Changing a nanobody against Erysiphe ALG13

The target is the UDP-N-acetylglucosamine transferase subunit ALG13 from Erysiphe, possibly a single domain of it.

Target sequence: MNIEHLTRRECLVTTGATAPFPDLIKSALSHRSLQALADHEFTHITYQCGQSLEVFKQWKPKITYDLELNAFDFNHKGLIEEMERCKAKEGVSRTGLVICHAGAGTVLEVLRNGIPMVIIPNDSLMENHQMELADELDRQGYATKSMVRNLHSAIRKACTKETRIWNGQNASLAPIINEVVCCEEDTKVHQN

Starting nanobody: QVQLQESGGGLVQAGGSLRLSCAASGIISSNHNMAWYRQTPGKQRERIAIISSSRDTWYVDSVKGRFTISRDDAKNTMYLQMNSLIPEDTAVYYCNLRLISVDGAANFWGRGTQVTVSS

A model of the two together, with the target as the first chain:
């Protein structure tokens, strides 16, 4: 009588490939974060952990609210397949969510795919340009910026608000995106 | 097909106790979690307790220390012992089982049992 079928809805948690972000993995495994996702009818979560894969294994709770959790460290082909699973496809999947650090490459890829996102800057990096991009995306309705300790609230907010779709052209974001990409390339080349 | 039915609800004074039962019809694998939810009018269902096949448990903060979830796999029955009840616990209580697959999930719900806590 009371059978409810849930179409696949996936959340991707990514820490990027260059800097460890174990606190993001820990927060995304917390009961409050998992419950927030389960309450919004997510079914699967994939964690791209980078160097923090052992953190995932150690912190994975015994109760996961019937969410299917998967994890890996690195994907040499990037996150194309993972992001495709977060997109709406009629009869196959619902629009999901990406939880990411503030790296410009990842943020731009999520924007181009039109996926709702939560941006959690990595405080250990203290890069002003990444914070500026995250703040502006939040202000314009493309993303939800938050902190590790408030991740559960950010998930709920991102799932209830309308996400603006960025078209890549004539957007007021182009100048700040170009500035962040340029500064990230200069920083990598000149700082080590 | 899995079917779930709750029992044990009713009217109780604040400070009192009730024990809810959820009987499953059919054979349910011991490898599935079971849960209790509750719903007040005008609000969405709230997950309040989960028990795994290995008897690991979770409780929402508002019931922690007052409610105890348990299961008897031989009887295909899950229980919720509710102590120190307060008027805010008044709700319809539902039992739940979810099956996860690569294509999504299927939720099985009971019909619900009313719990009313008078002050």
């Amino acid at each position: 009588m009371n059978i409810e079928h849930l179409t696949r809805r996936e959340c991707l948690v990514t820490t990027g490939a260059t800097a460890p972000f174990p606190d993001l993995i820990k927060s995304a495994l917390s009961h409050r974060s998992l419950q927030a996702l389960a309450d919004h009818e997510f079914t699967h979560i994939t964690y791209q952990c980078g160097q923090s894969l052992e953190v995932f294994k150690q912190w994975k709770p015994k109760i996961t609210y019937d969410l299917e959790l998967n994890a890996f460290d690195f994907n040499h082909k990037g996150l194309i397949e993972e992001m495709e699973r977060c997109k709406a496809k009629e009869g196959v999947s619902r629009t999901g969510l990406v939880i990411c650090h503030a790296g410009a490459g990842t943020v731009l890829e999520v924007l181009r795919n039109g996926i709702p996102m939560v941006i959690i800057p990595n405080d250990s990096l203290m890069e002003n340009h990444q914070m500026e991009l995250a703040d502006e995306l939040d202000r314009q309705g493309y993303a939800t910026k938050s902190m590790v300790r408030n991740l559960h609230s950010a998930i709920r907010k991102a799932c209830t608000k309308e996400t603006r779709i960025w078209n890549g052209q004539n957007a007021s974001l182009a100048p700040i995106i170009n500035e962040v990409v340029c500064c990230e390339e200069d920083t990598k080349v000149h700082q080590n | 097909q899995v079917q779930l039915q709750e029992s044990g609800g009713g009217l109780v004074q604040a400070g009192g106790s009730l024990r809810l039962s959820c009987a499953a019809s059919g054979i349910i694998s011991s490898n599935h979690n079971m849960a209790w939810y509750r719903q007040t009018p005008g609000k969405q269902r709230e997950r309040i307790a989960i028990i795994s096949s290995s008897r690991d448990t979770w409780y929402v903060d508002s019931v922690k220390g007052r409610f105890t979830i348990s299961r008897d796999d031989a009887k295909n029955t899950m229980y919720l012992q509710m102590n120190s009840l307060i008027p805010e616990d008044t709700a319809v209580y539902y039992c739940n089982l979810r099956l996860i697959s690569v294509d999504g999930a299927a939720n099985f719900w009971g019909r619900g049992t009313q719990v009313t806590v008078s002050s």

Residues are numbered sequentially along each chain, not by an antibody scheme. The site takes in the target's N-terminal strand and a neighboring surface around Tyr65. Nothing here is measured: all structures and outcomes are computed.

At the start, the binder's CDR3 and framework Trp109 pair backbone to backbone with the target's Asn2, Glu4, Leu6 and Arg8. Binder Ile50 and Trp58 lie against target Ile63 and Tyr65, while binder Arg47 and Asp56 form salt bridges with target Asp39 and Lys62, respectively. Each step is compared with the working design, the best so far.

Step 1 makes N33F and D56G, and predicted affinity falls sharply. Asn33 in CDR1 had hydrogen-bonded to the target's Asp66, which phenylalanine's ring cannot do, and glycine leaves CDR2 no side chain to offer the target's Lys62. No reliable complex is modelled, so either loss could be responsible.

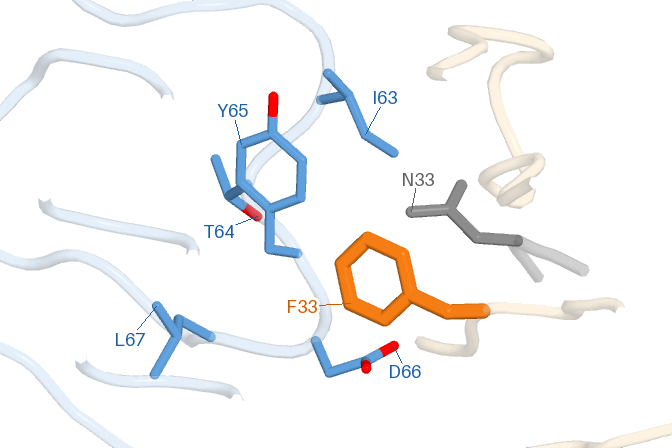
N33F near target residues Ile63 to Leu67, with the old side chain gray, the new one orange and the target's residues blue. Throughout, dashed lines are the polar contacts of just the one model drawn; the description keeps to bonds found in a majority of the models.

Step 2 pairs D56E with N107Q, for a large predicted loss. Glu56 still touches the target's Lys62 but gives up the salt bridge and the packing on Ile63, so charge alone seems insufficient here. Gln107 in CDR3 keeps its backbone pairing with target Glu4, adds a hydrogen bond to it and reaches Leu6, without rescuing the pair.

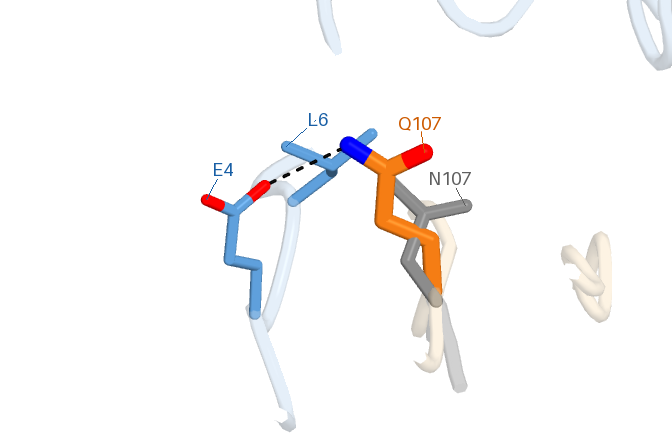
N107Q with target Glu4 and Leu6.

In step 3, R98S and S101Y leave predicted binding essentially unchanged. Ser98 in CDR3 trades arginine's hydrogen bond to the backbone of target Phe42 for one to Asp66. Tyr101 retains the backbone bond to target His44, which needs no particular side chain. Arginine appears dispensable at 98, but neither change is kept.

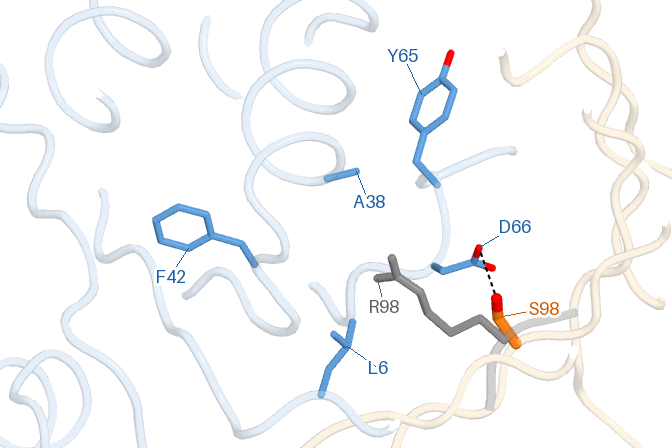
R98S with target Phe42, Tyr65 and Asp66.

Step 4, D56I with A106H, is predicted to be very harmful. Isoleucine cannot form a salt bridge with the target's Lys62, and histidine adds a ring where CDR3's Ala106 only grazed target Glu4 and His5. The variant has no dependable pose to show which matters.

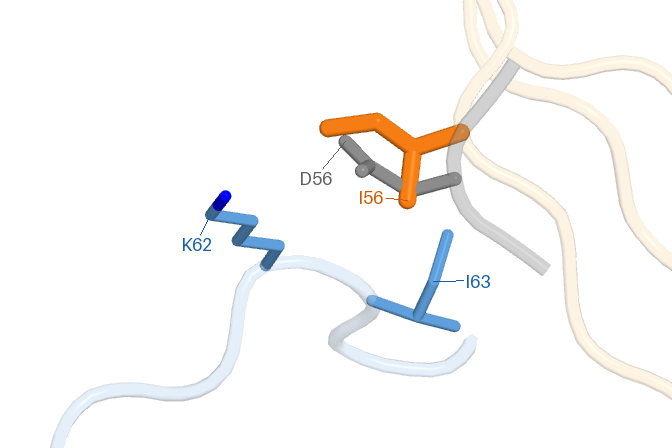
D56I with target Lys62 and Ile63.

With W58Y and G104D in step 5, predicted binding is reduced. Trp58 had packed against the target's Gln35, Ile63 and Tyr65 and hydrogen-bonded to Tyr65; the smaller tyrosine touches only His31 and Gln35. In CDR3, Ser101 and Val102 lose their backbone bonds to target His44 and Arg8, perhaps because the loop needs glycine's flexibility at 104.

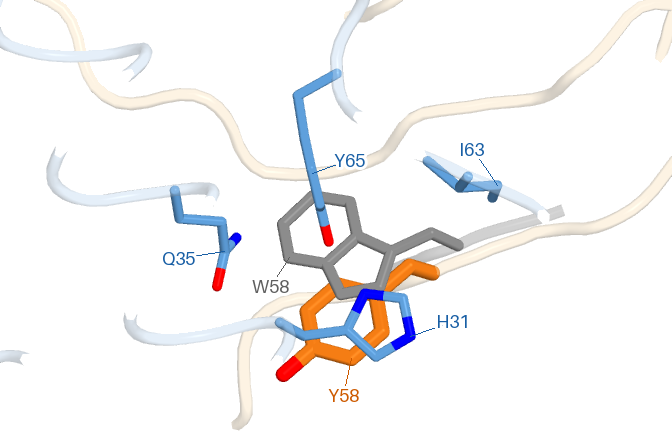
W58Y with target His31, Gln35, Ile63 and Tyr65.

Step 6 brings D56Y and I100L, and predicted affinity decreases. Tyr56 preserves the packing on the target's Lys62 and Ile63, but not the salt bridge. Leu100 in CDR3, branched farther from the backbone than isoleucine, stays on target Glu68 and leaves Asp66. Either loss could contribute.

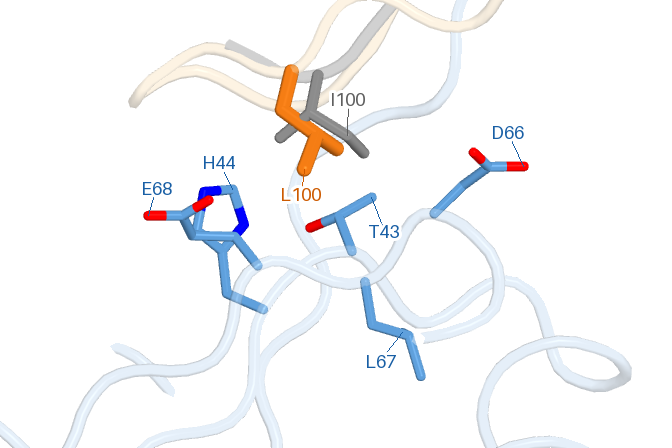
I100L with target Thr43, His44 and Asp66 to Glu68.

Step 7 combines N33V, W58Y and R98K, at a heavy cost in predicted affinity. Valine cannot make Asn33's hydrogen bond to target Asp66, tyrosine offers Ile63 and Tyr65 less surface than tryptophan, and lysine has less reach than arginine. With no trustworthy pose, these remain possible causes only.

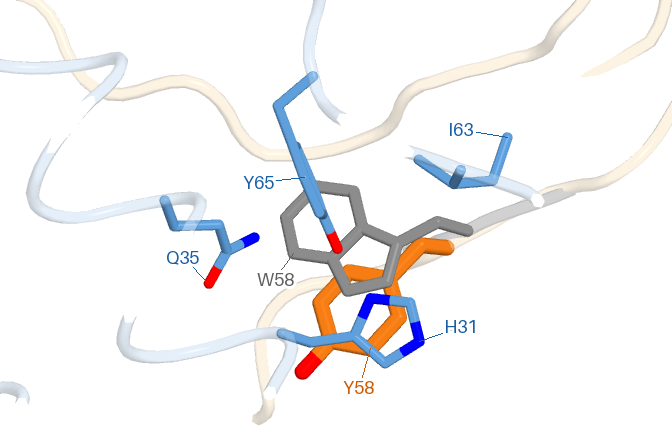
W58Y with target His31, Gln35, Ile63 and Tyr65.

In step 8, R98K and N107R give a predicted loss. Lys98 hydrogen-bonds to the backbone of target Asp66 instead of Phe42. Arg107 keeps its backbone pairing, forms a salt bridge with target Glu4 and packs against Leu6. These contacts look favorable and do not explain the result.

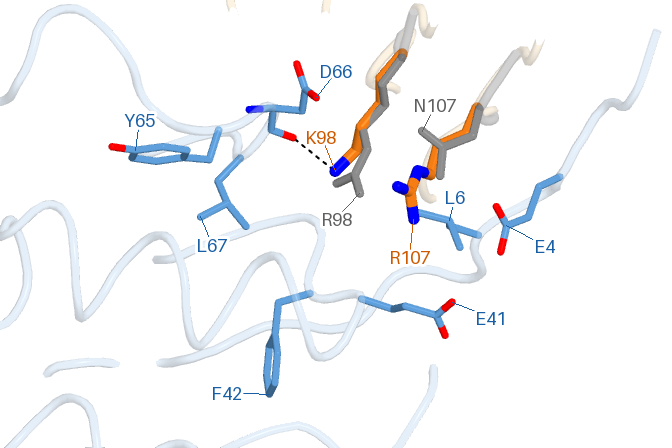
R98K and N107R with target Glu4, Leu6, Phe42 and Asp66.

Step 9 introduces R98F and D103S, and predicted binding is greatly reduced, with no convincing complex. Phenylalanine replaces a hydrogen-bond donor with a nonpolar ring beside the target's acidic Asp66, plausibly a poor match. Asp103 had bonded to target Arg8 through its backbone, which serine could in principle also do.

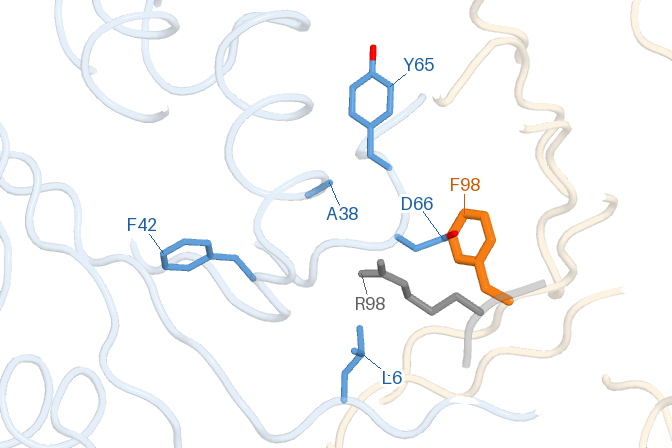
R98F, overlaid on the earlier design's pose, with target Phe42, Tyr65 and Asp66.

For I50T and N107S in step 10, the predicted loss is large. Threonine is smaller and more polar than Ile50 in CDR2, and may cover the target's Ile63 and Tyr65 poorly. Serine shortens a residue whose backbone paired with target Glu4. No firm pose emerges to separate the effects.

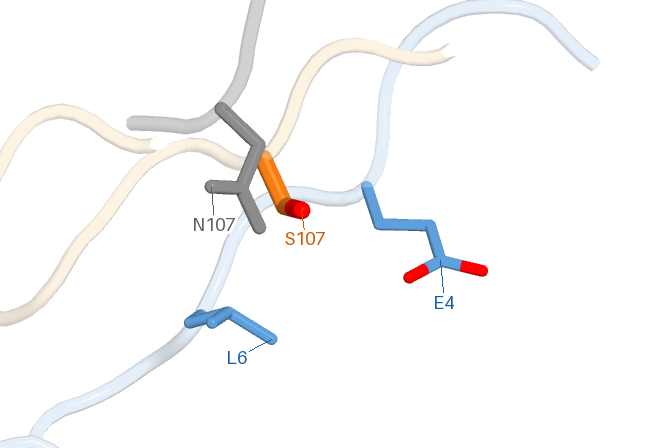
N107S with target Glu4 and Leu6.

Step 11 makes S101D and A105V, and predicted affinity drops steeply, again without a reliable pose. Ala105 had both paired with and packed against the target's Leu6, where branched valine may be too crowded. Aspartate adds a charge to the binder residue whose backbone held target His44.

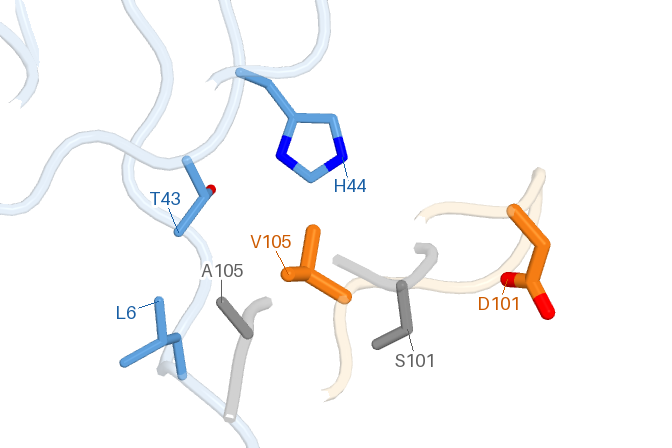
A105V and S101D with target Leu6, Thr43 and His44.

In step 12, R98N and D103R bring a predicted gain. Asn98 stays against the target's Asp66 without the bond to Phe42, and Arg103 keeps the backbone pairing with Arg8. Binder Ile100 picks up target Thr43, His44 and Leu67, suggesting that CDR3 settles more closely. That may outweigh the lost salt bridges of binder Arg47 and Asp56 and Trp58's lost contact with target Gln35. Both changes enter the working design.

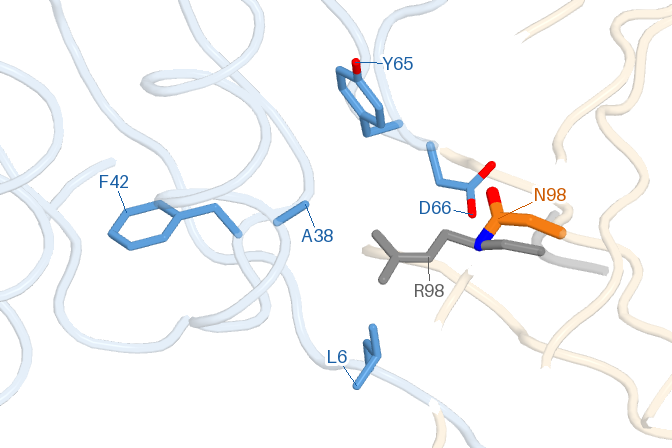
R98N with target Phe42, Tyr65 and Asp66.

Step 13, with N33D, S101W and R103K, is predicted to be strongly harmful. Asp33 would put a negative charge beside the target's Asp66, its former hydrogen-bond partner. Positions 101 and 103 had bound through their backbones, so the new side chains' effects are harder to infer, and no credible pose is available.

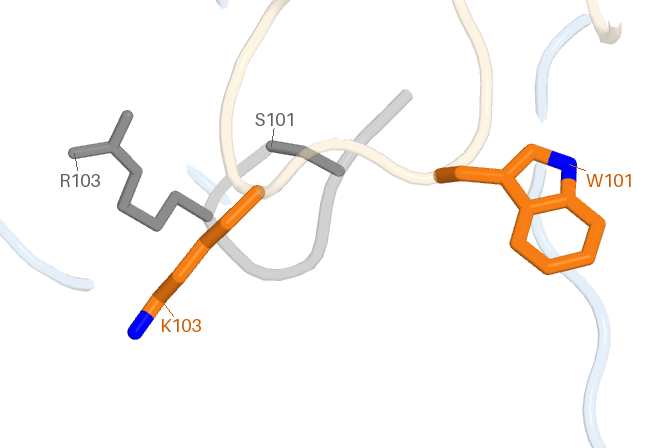
R103K and S101W, overlaid on the earlier design's pose, with no target residue near enough to draw.

With N33F, S54R and G104I in step 14, predicted affinity falls far and the pose is uncertain. The side chain at 33 again cannot bond to target Asp66. Isoleucine adds bulk where Gly104 skimmed target Leu6 to Arg8, Thr43 and His44, and may not fit. Ser54 in CDR2 had no lasting target contact.

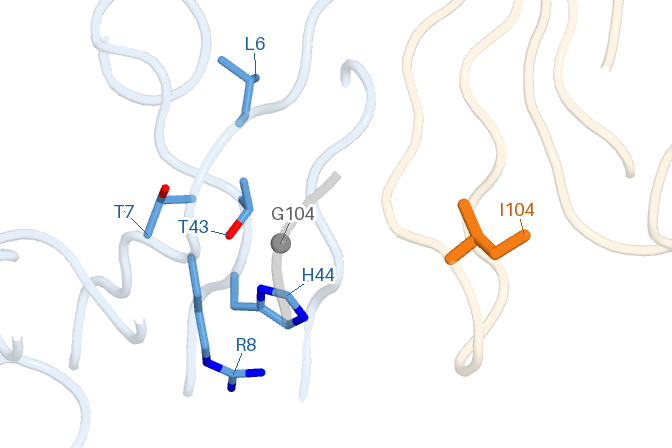
G104I, overlaid on the earlier design's pose, with target Leu6 to Arg8, Thr43 and His44.

Step 15 pairs D56E with R103L, and predicted binding is much reduced. Glu56 still packs on the target's Lys62 and Ile63, and Leu103 still pairs with Arg8. Binder Ile100 loses target His44, but this small difference hardly explains so large a drop.

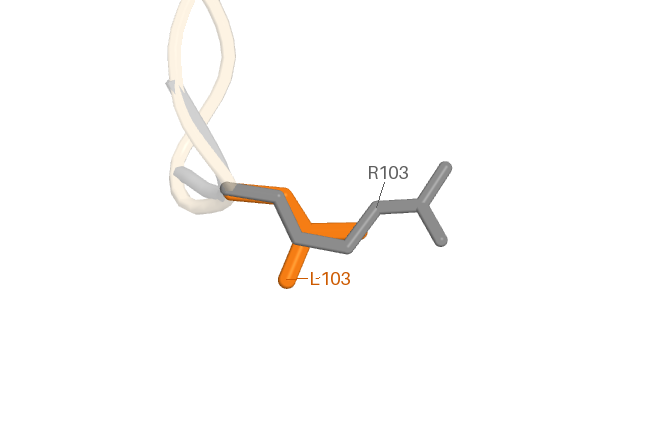
R103L, with no target residue near enough to draw.

In step 16, D56N and S101G produce a large predicted loss and no dependable complex. Asparagine keeps aspartate's shape but removes the charge near the target's Lys62. Glycine may loosen the stretch of CDR3 that bonds to target His44.

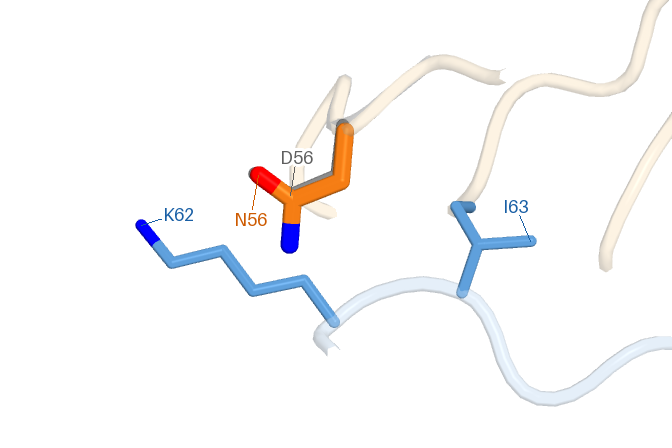
D56N, overlaid on the earlier design's pose, with target Lys62 and Ile63.

Step 17 combines T57A, N98K and V102P, and predicted affinity rises. Ala57 in CDR2 only brushes the target's Ile63, as threonine did. Lys98 packs on target Asp66, whose charge it complements, while Pro102 keeps the backbone bond to Arg8 and may stiffen the loop. The salt bridges of binder Arg47 and Asp56 return and Asn107 gains a hydrogen bond to target Glu4, though Asp56 leaves Ile63 and Ile100 leaves Leu67. Lys98 also appeared in losing steps, so the credit cannot be assigned. All three changes are kept.

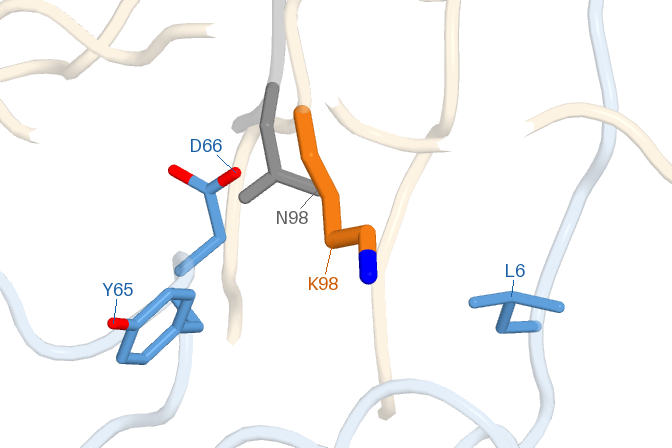
N98K with target Leu6, Tyr65 and Asp66.

Step 18, I100T with A106V, is predicted to be helpful. Thr100 exchanges isoleucine's packing on the target's Thr43 and Asp66 for a hydrogen bond to the Asp66 backbone, keeping the branched shape while adding a hydroxyl. Val106 packs against target His5, which alanine scarcely reached, and valine generally suits a strand. Binder Gln1 loses its contact with target Ile3. Both changes are carried forward.

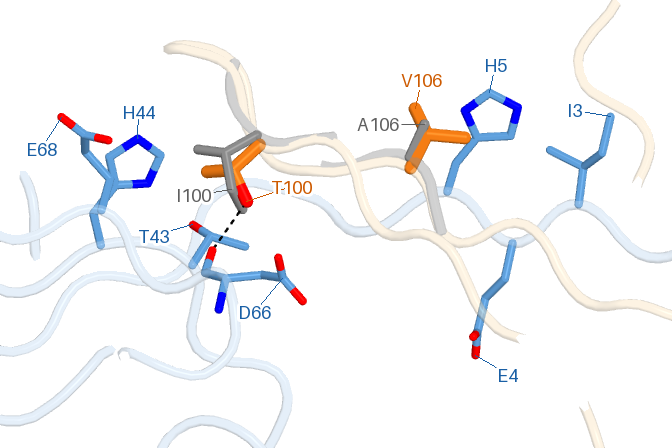
I100T and A106V with target Glu4, His5, Thr43 and Asp66.

This is the best design overall. It differs from the start by T57A, R98K, I100T, V102P, D103R and A106V, with much better predicted binding and a confidently modelled interface.

Final nanobody: QVQLQESGGGLVQAGGSLRLSCAASGIISSNHNMAWYRQTPGKQRERIAIISSSRDAWYVDSVKGRFTISRDDAKNTMYLQMNSLIPEDTAVYYCNLKLTSPRGAVNFWGRGTQVTVSS

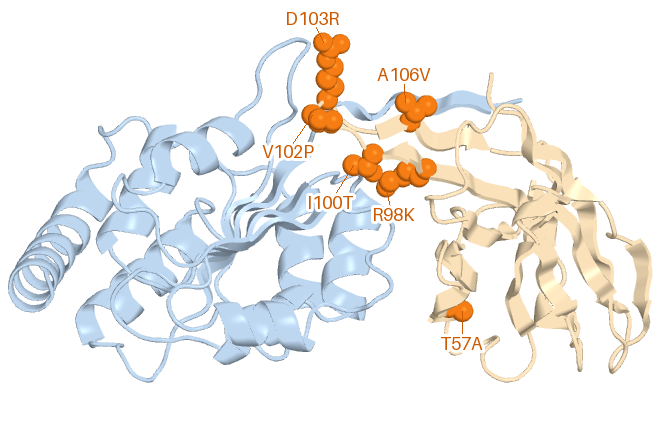
The whole final complex, with the target pale blue, the binder pale orange and side chains that differ from the start as orange spheres.

For this target, the predictions favor a binder whose backbone pairs with the N-terminal strand, through positions 103, 105, 107 and 109, with further backbone bonds from 101 and 102. The preferred loop has proline at 102, arginine at 103, small Gly104 and Ala105, valine at 106 against target His5, Asn107, and Phe108 over target Met1 and Ile3. Around the target's Asp66, they favor polar binder side chains: Asn33, Lys98 and Thr100, although 98 also accepts serine or asparagine. The target's Ile63 and Tyr65 are best served by the nonpolar bulk of binder Ile50 and Trp58, flanked by Arg47 at target Asp39 and Asp56 at Lys62.

The predictions argue against replacing Asn33, Asp56, Gly104 or Asn107, or shrinking Ile50 or Trp58. Every such variant loses predicted affinity, even those that add a hydrogen bond or salt bridge. Since changes always come in groups, these preferences are inferences about each position.